# Changing a minibinder against the RCK C-terminal domain of GSU1016

The target is the RCK C-terminal domain of GSU1016, an uncharacterized transporter from Geobacter sulfurreducens.

Target sequence: VSEEEITVDRSEYDYRRIFVSNPRVAGRQLGELNLFENYGATVTRVRRGDDDFLPHDDMVLELGDRVRVVTHRDHMAEVTAFFGD

Starting minibinder, 74 residues: SPGEPIRRLTIHVKARNAKGGWDDVTAVLDIPESMFRRPKADLHREGLDQIRRQAKSLDQYEAFAFALFDYVNQ

Predicted complex (target, then binder):
């Protein structure tokens, strides 16, 4: 068993809460969006109405969902545009 | 299979608690060593699956997920 300790020590990553307003994203499973591959991004929370959900690959996004996204600050604008502009 | 070599990742974070304060919390991920030779996206997905099973709140999940994300992108 090899062991490694992890703490956060980088500051170039930001988060943003983004509405899902793009109809081409709505109806798709979160896992099929390939956000890590395409944008170096990950979703840490999905809010629907007043409810918060842990993200998982099988989760189908809907218009009006809010996603909390983490990515490098240089990629945030294009991730925002992906979900809805 | 049983007995595959693992690498143990111990993630230490501060997470917001229900009273508006901060908790020091830890997640321990046992990752097959072979995952570190696969694309970063695969390692990230595996780590998130293990975090999902250990986080006791959305705030804990977010804190662990951010730390994992930072680690994988090193």
């Amino acid at each position: 068993v090899s062991e490694e300790e992890i703490t956060v020590d980088r500051s170039e990553y930001d988060y943003r809460r983004i509405f899902v307003s793009n109809p081409r994203v709505a109806g798709r499973q979160l896992g099929e969006l390939n956000l890590f591959e395409n944008y170096g991004a990950t979703v840490t929370r999905v809010r629907r109405g007043d409810d918060d959900f842990l993200p998982h690959d099988d989760m189908v996004l809907e218009l009006g969902d809010r996603v909390r996204v983490v990515t490098h600050r240089d990629h945030m604008a294009e991730v925002t545009a992906f979900f809805g502009d | 299979s049983p007995g595959e070599p693992i690498r143990r990742l111990t993630i230490h974070v501060k997470a917001r608690n229900a009273k508006g304060g901060w908790d020091d919390v830890t997640a321990v991920l046992d990752i097959p060593e072979s995952m570190f030779r696969r694309p970063k996206a695969d390692l990230h997905r595996e780590g998130l699956d293990q975090i999902r099973r250990q986080a006791k709140s959305l705030d804990q999940y977010e804190a662990f997920a951010f730390a994992l994300f930072d680690y994988v992108n090193q």

The site includes an acidic strand near the target's N terminus, a helix carrying target F36 and E37, and a sheet face. On that face, target Y13, T42 and V70 form a partly hydrophobic patch, while target R45 and R68 supply positive charge. The binder pairs its first strand with the acidic strand and covers the rest with its second and third helices.

All structures and outcomes here are computed, and none is measured. Each variant is built on and compared with the reference, the best design so far. Residues belong to the binder unless labelled as the target's.

## Variant 1: D59Q, E62D, V72K

If we introduce D59Q, E62D and V72K, we see much looser predicted binding. In the reference, D59 forms a salt bridge with target R45, E62 with target R45 and R68, and V72 rests against target F36. The variant cannot be placed reliably on the target. Removing one acid, shortening another and putting a charge beside an aromatic ring could each contribute.

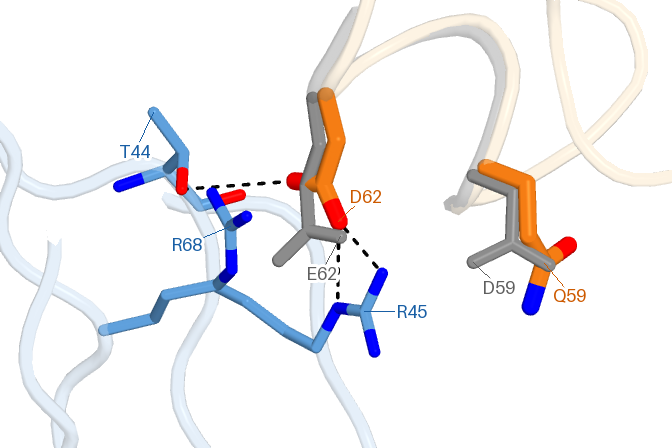
E62D and D59Q near target T44, R45 and R68, with old side chains gray, new ones orange and target residues blue. Dashes in these pictures mark polar contacts in a single prediction; the text follows the consensus of the predictions, so the two can differ.

## Variant 2: F69M, Q74D

What F69M and Q74D do, basically, is leave predicted binding as it was. In helix 3, M69 keeps the ring's contacts with target Y13, F36, A41 and V70 but lets go of target G40, T42 and T71. Terminal D74 loses the hydrogen bond to target R10. Neither the ring nor that bond appears essential, and the reference stays.

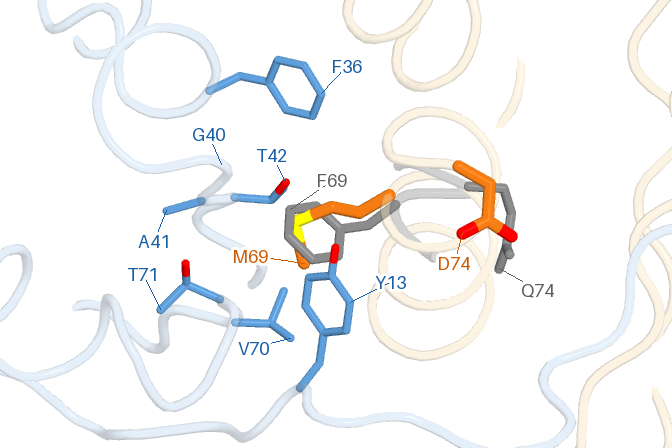
F69M and Q74D, with target Y13, F36, T42 and V70.

## Variant 3: E33S, H44Q

Should E33S and H44Q be made, recognition of the target is predicted to deteriorate sharply. In helix 2, Q44 still touches target F36 but leaves target T42, and S33 in helix 1 gives up a glancing contact with target S2. I6 and H12 also lose backbone hydrogen bonds to the target. Weaker strand pairing may contribute, though the contacts do not clearly explain so large a drop.

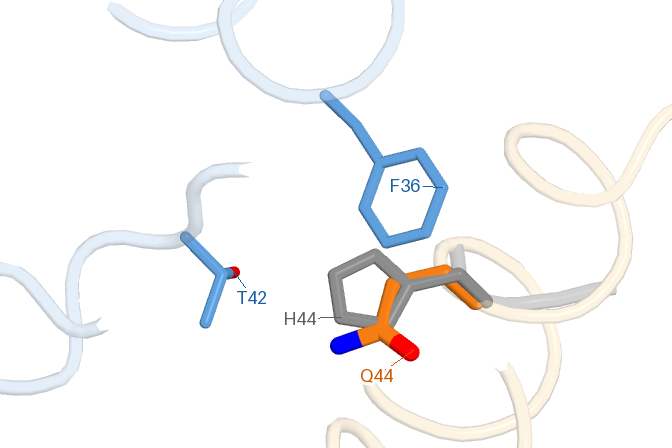
H44Q beside target F36 and T42.

## Variant 4: I6Q, R8N, Y61I

With I6Q, R8N and Y61I, we see far looser modelled binding. In the reference, I6 and R8 pair through their backbones with the target strand, and Y61 lies against target T44, L54 and P55. No dependable complex emerges. Asparagine generally suits strands poorly and isoleucine lacks tyrosine's broad face, so either region may suffer.

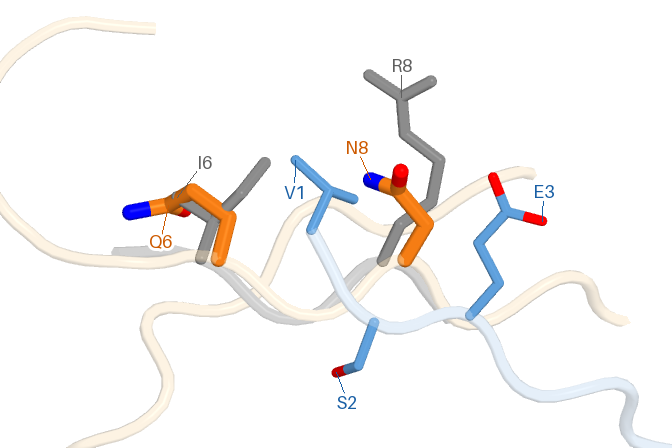
R8N and I6Q along target V1, S2 and E3.

## Variant 5: A41H, E62D

What A41H and E62D do is boost predicted binding slightly. H41 touches target F36 and E37, as alanine does. The shorter D62 packs less widely but retains its hydrogen bond to target T44 and salt bridges with target R45 and R68. Nearby, A65 now meets target T44 and L58 gains a backbone hydrogen bond with target R45, suggesting a small resettling of helix 3. Both changes enter the reference.

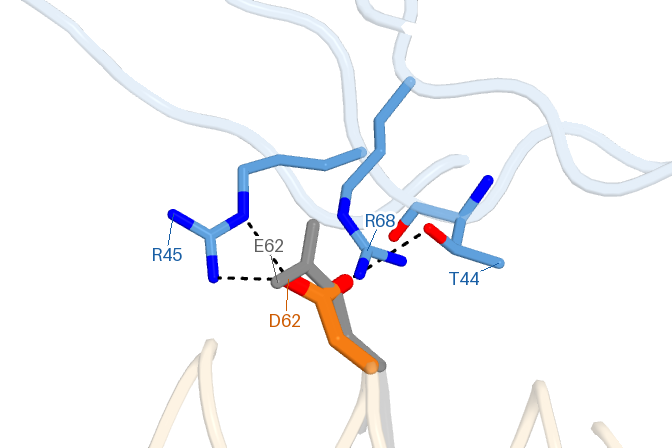
E62D among target T44, R45 and R68.

## Variant 6: K40I, V72Y, N73Y

Should K40I, V72Y and N73Y be made, computed recognition deteriorates greatly. K40 and V72 touch target F36 in the reference, and N73 touches target Y13. Adjacent tyrosines may crowd this end of helix 3, but the variant's placement is too uncertain to tell.

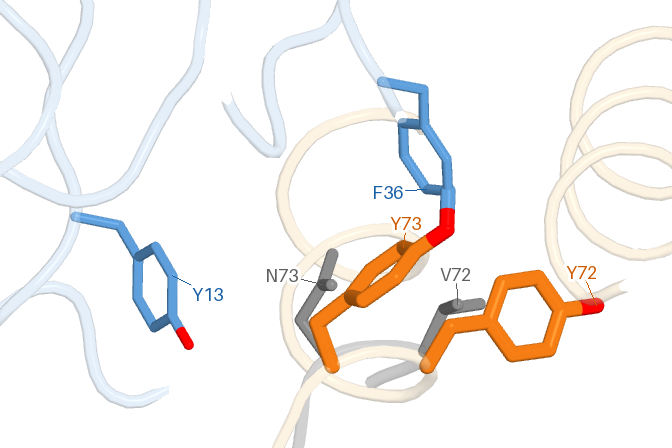
N73Y and V72Y near target Y13 and F36.

## Variant 7: R7Y, K40I, D70F

If we introduce R7Y, K40I and D70F, much looser binding is predicted. The changes replace residues that touch target S2, F36 and Y13, respectively, and D70 also hydrogen-bonds to target S11. Again there is no trustworthy bound structure. K40I is shared with variant 6, which makes it suspect without isolating it.

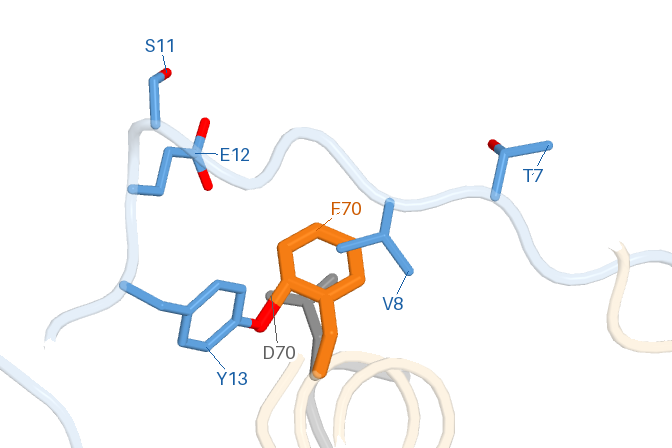
D70F near target V8, S11 and Y13.

## Variant 8: D62E, F69N

What D62E and F69N do is boost modelled binding. Restored E62 keeps its salt bridges and reaches target Y15. N69 trades broad aromatic packing for hydrogen bonds to target T42 and the backbone of target G40, while H44 gains a hydrogen bond to target T42. A small amide plausibly suits the polar groups in this patch, although the two changes cannot be separated. Both are carried forward.

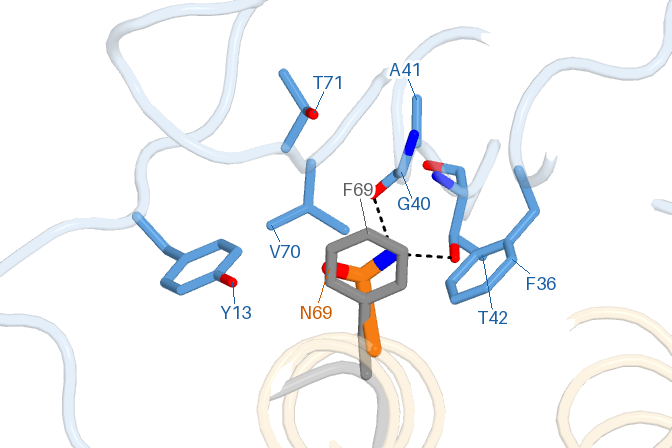
F69N among target Y13, F36, G40, T42 and V70.

## Variant 9: H44Y, D70L

Should H44Y and D70L be made, recognition is expected to deteriorate. Y44 keeps histidine's contacts with target F36 and T42, and L70 adds target V8 to its contact with target Y13. However, L48 leaves target T42 and H12 loses its backbone pairing with target I6. The larger ring may displace neighbouring residues.

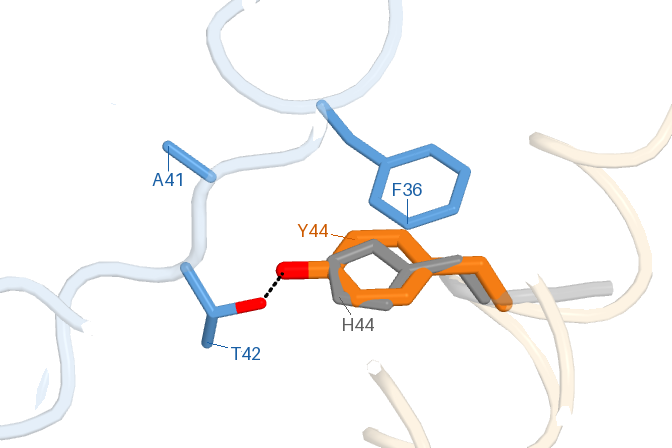
H44Y beside target F36, A41 and T42.

## Variant 10: H41A, Q54N

If we introduce H41A and Q54N, predicted binding holds steady. Alanine touches target E37 just as histidine does, and position 54 has no lasting target contact in either form. The ring at 41 seems dispensable, but the reference is retained.

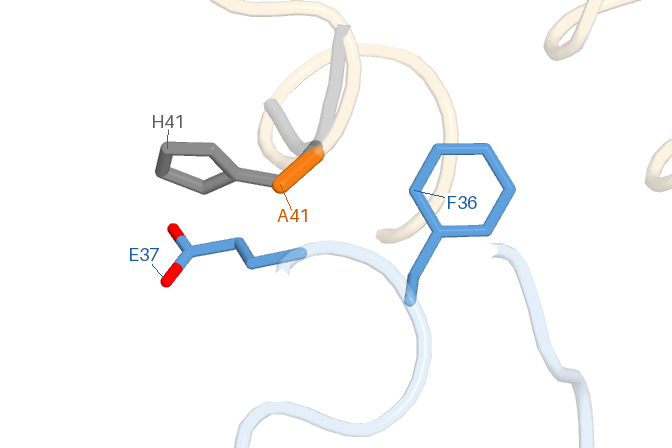
H41A beside target F36 and E37.

## Variant 11: H44M, R52I, V72N

What H44M, R52I and V72N do is reduce computed binding. M44 preserves the packing but loses the hydrogen bond to target T42. I52 still touches target L54, yet loses target H56 and the hydrogen bond to the backbone of target P55. N72 puts a polar amide against target F36. Lost polar contacts and a poorer hydrophobic match are both plausible costs.

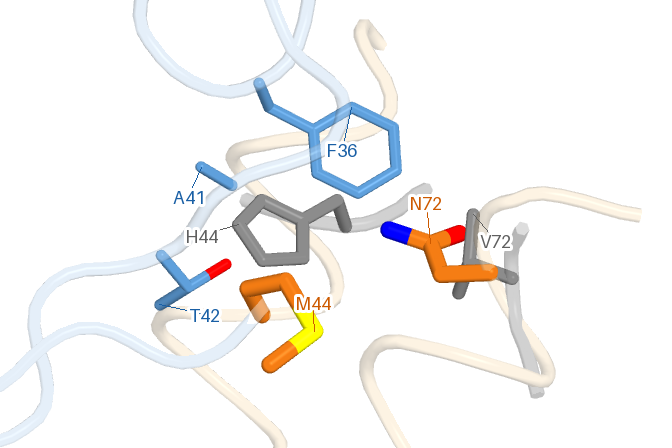
H44M and V72N around target F36, A41 and T42.

## Variant 12: H44S, Y61F

Should H44S and Y61F be made, predicted recognition continues essentially unaltered. F61 covers the same target T44, L54 and P55, suggesting that the ring matters more than the hydroxyl. S44 touches only target F36, so its predecessor's hydrogen bond to target T42 is apparently not required. Neither change is kept.

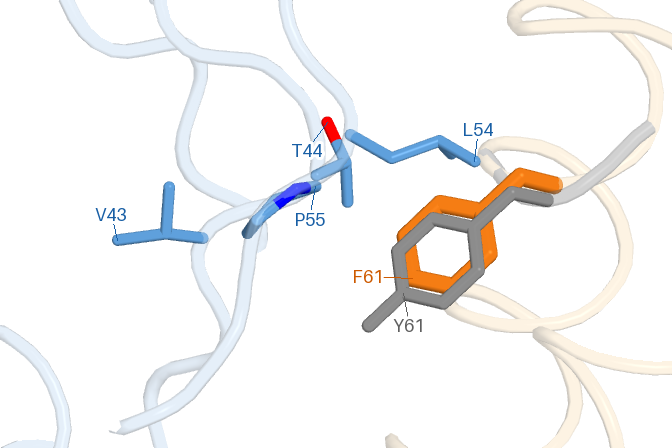
Y61F against target T44, L54 and P55.

## Variant 13: Y61F, N69M

With Y61F and N69M, we see steady modelled binding. F61 again preserves the ring contacts. M69 gives up asparagine's hydrogen bonds but spreads onto target Y13, F36 and A41. Extra packing may offset the lost polar interactions, and the reference stands.

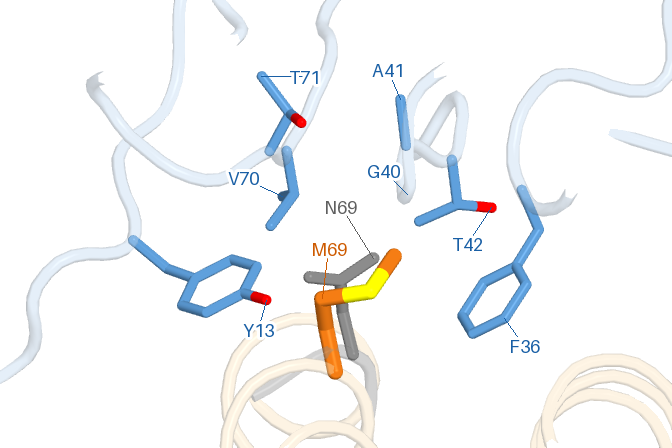
N69M among target Y13, F36, G40, T42 and V70.

## Variant 14: H41Y, H44Y

What H41Y and H44Y do, basically, is reduce predicted binding. Y41 adds contact with target F36 and Y44 keeps histidine's partners, but L48 leaves target T42 and R52 leaves target H56. The L48 loss echoes variant 9, supporting the inference that tyrosine is too bulky at 44.

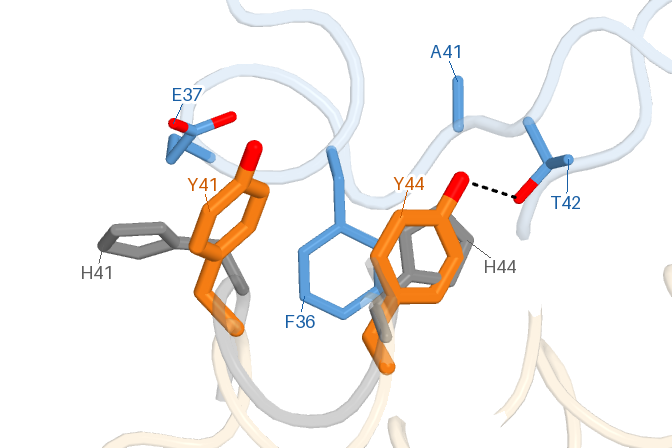
H44Y and H41Y near target F36, E37 and T42.

## Variant 15: M35A, H41A

Should M35A and H41A be made, computed recognition stays about the same. Position 35 in helix 1 makes no persistent target contact before or after, and A41 still meets target E37. This agrees with variant 10, and the reference is unchanged.

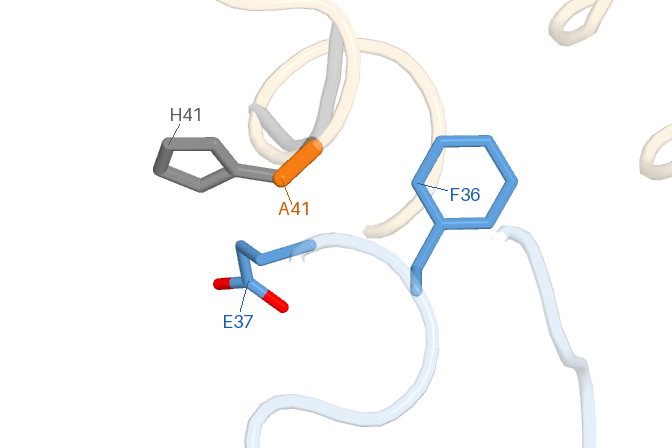
H41A next to target F36 and E37.

## Variant 16: H41A, D59N, D70V

If we introduce H41A, D59N and D70V, we see tighter predicted binding. A41 stays against target E37, and N59 replaces the salt bridge to target R45 with a hydrogen bond. V70 touches target V8 as well as target Y13, a surface that plausibly prefers a nonpolar group to an acid. Leucine makes those contacts in variant 9, where H44Y may mask a benefit. Since earlier H41A variants are neutral, the gain probably involves 59, 70 or both. All three changes enter the reference.

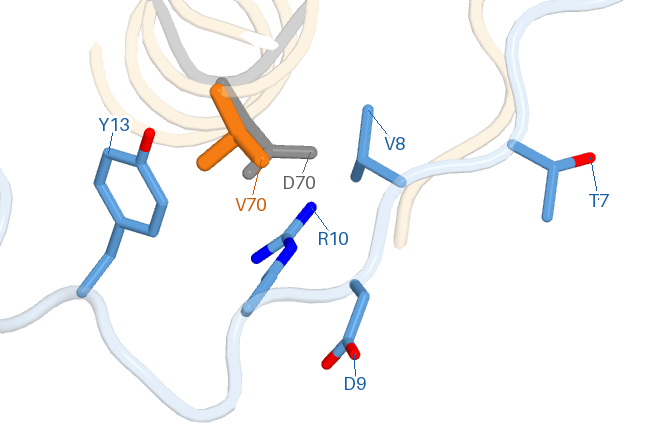
D70V near target V8, D9 and Y13.

## Variant 17: W22E, M35L

What W22E and M35L do is leave modelled binding where it was. Neither position, in strand 2 and helix 1 respectively, consistently touches the target in either form. E62 gains contacts with target Y15 without evident benefit, and the changes are not kept.

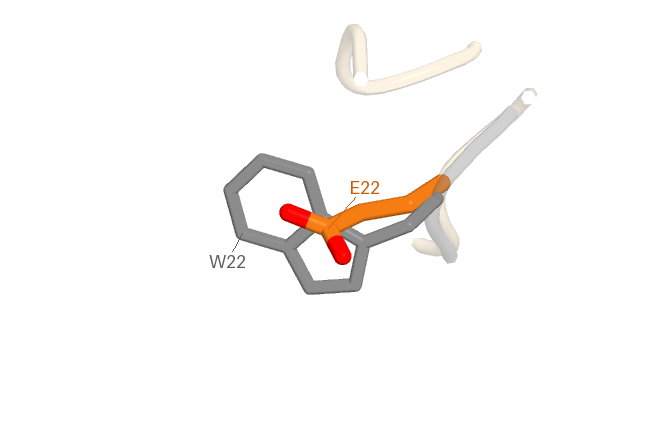
W22E, with no target residue close enough to be drawn.

## Variant 18: Y71V, Q74Y

Should Y71V and Q74Y be made, predicted recognition deteriorates. V71 keeps contact with target I6 but loses tyrosine's packing and hydrogen bond with target E4. Y74 exchanges a hydrogen bond to the backbone of target D9 for contacts with target Y13 and H72. These may fail to compensate for a weaker link between helix 3 and the acidic strand.

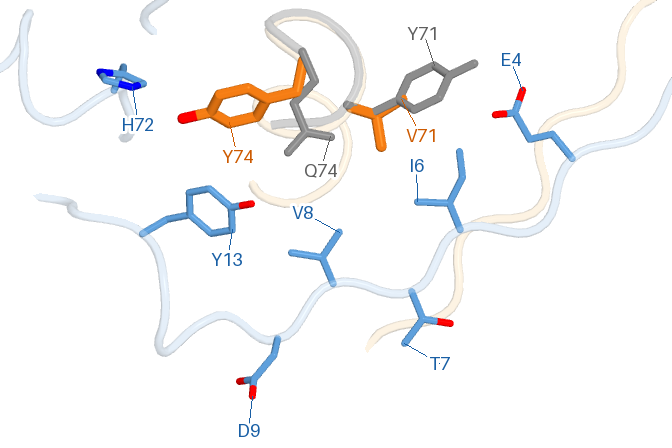
Q74Y and Y71V near target E4, I6, D9, Y13 and H72.

## Variant 19: E33Q, R45K, N59Y

If we introduce E33Q, R45K and N59Y, binding is predicted to hold steady. K45 preserves the salt bridge with target D57 but loses the hydrogen bond to the backbone of target G31. Q33 releases target S2, and Y59 only grazes target R45. The lost hydrogen bonds seem dispensable in this combination, and the reference remains.

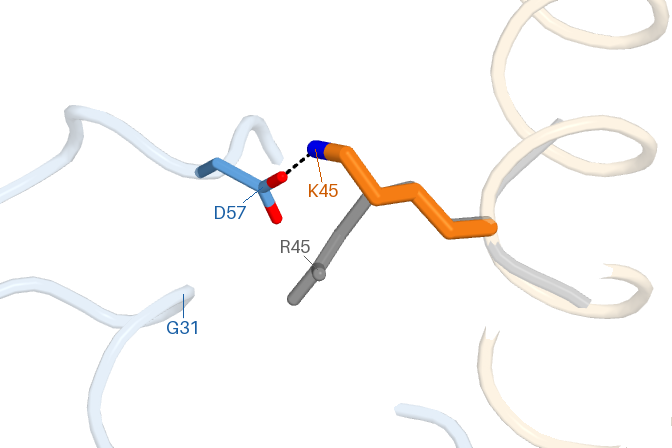
R45K near target G31 and D57.

## The final design

Variant 16 is the best overall, with a confidently modelled interface and much better predicted binding than the start. It carries D59N, F69N and D70V, while positions 41 and 62 are back to their starting residues.

Final sequence: SPGEPIRRLTIHVKARNAKGGWDDVTAVLDIPESMFRRPKADLHREGLDQIRRQAKSLNQYEAFAFALNVYVNQ

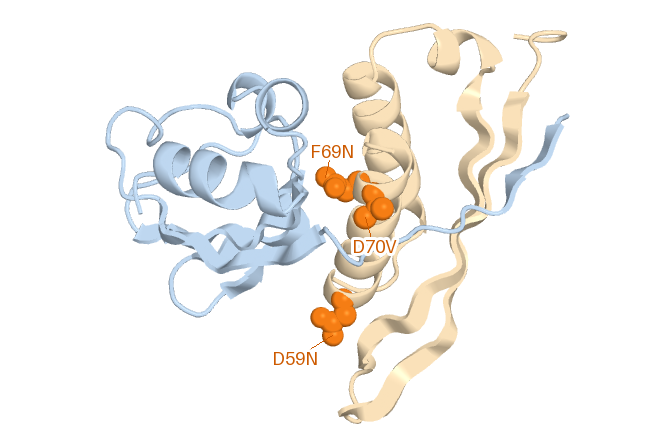
The final complex, with the target pale blue, the binder pale orange and side chains that differ from the start as orange spheres.

## What this target wants from a binder

The predictions favor strand-compatible residues at 6 to 10, pairing with the backbone of target S2, E4 and I6. On helix 3 they favor an aromatic ring at 61, an acid at 62 facing target R45 and R68, and a tyrosine at 71 reaching target E4. Position 69 can use asparagine's hydrogen bonds or methionine's packing. Valine suits 70, against target V8 and Y13, and 72, against target F36. Position 59 needs no charge.

On helix 2, the predictions favor histidine at 44, with serine tolerated, a positive side chain at 45 for target D57, and arginine at 52 for the backbone of target P55. Alanine suffices at 41.

They disfavor tyrosine at 44 and isoleucine at 40, each of which recurs in poorer variants. Glutamine or methionine at 44, loss of the rings at 61 or 71, and charged, polar or bulky residues at 72 also look risky. These changes all come in combinations, so their individual costs remain inferences.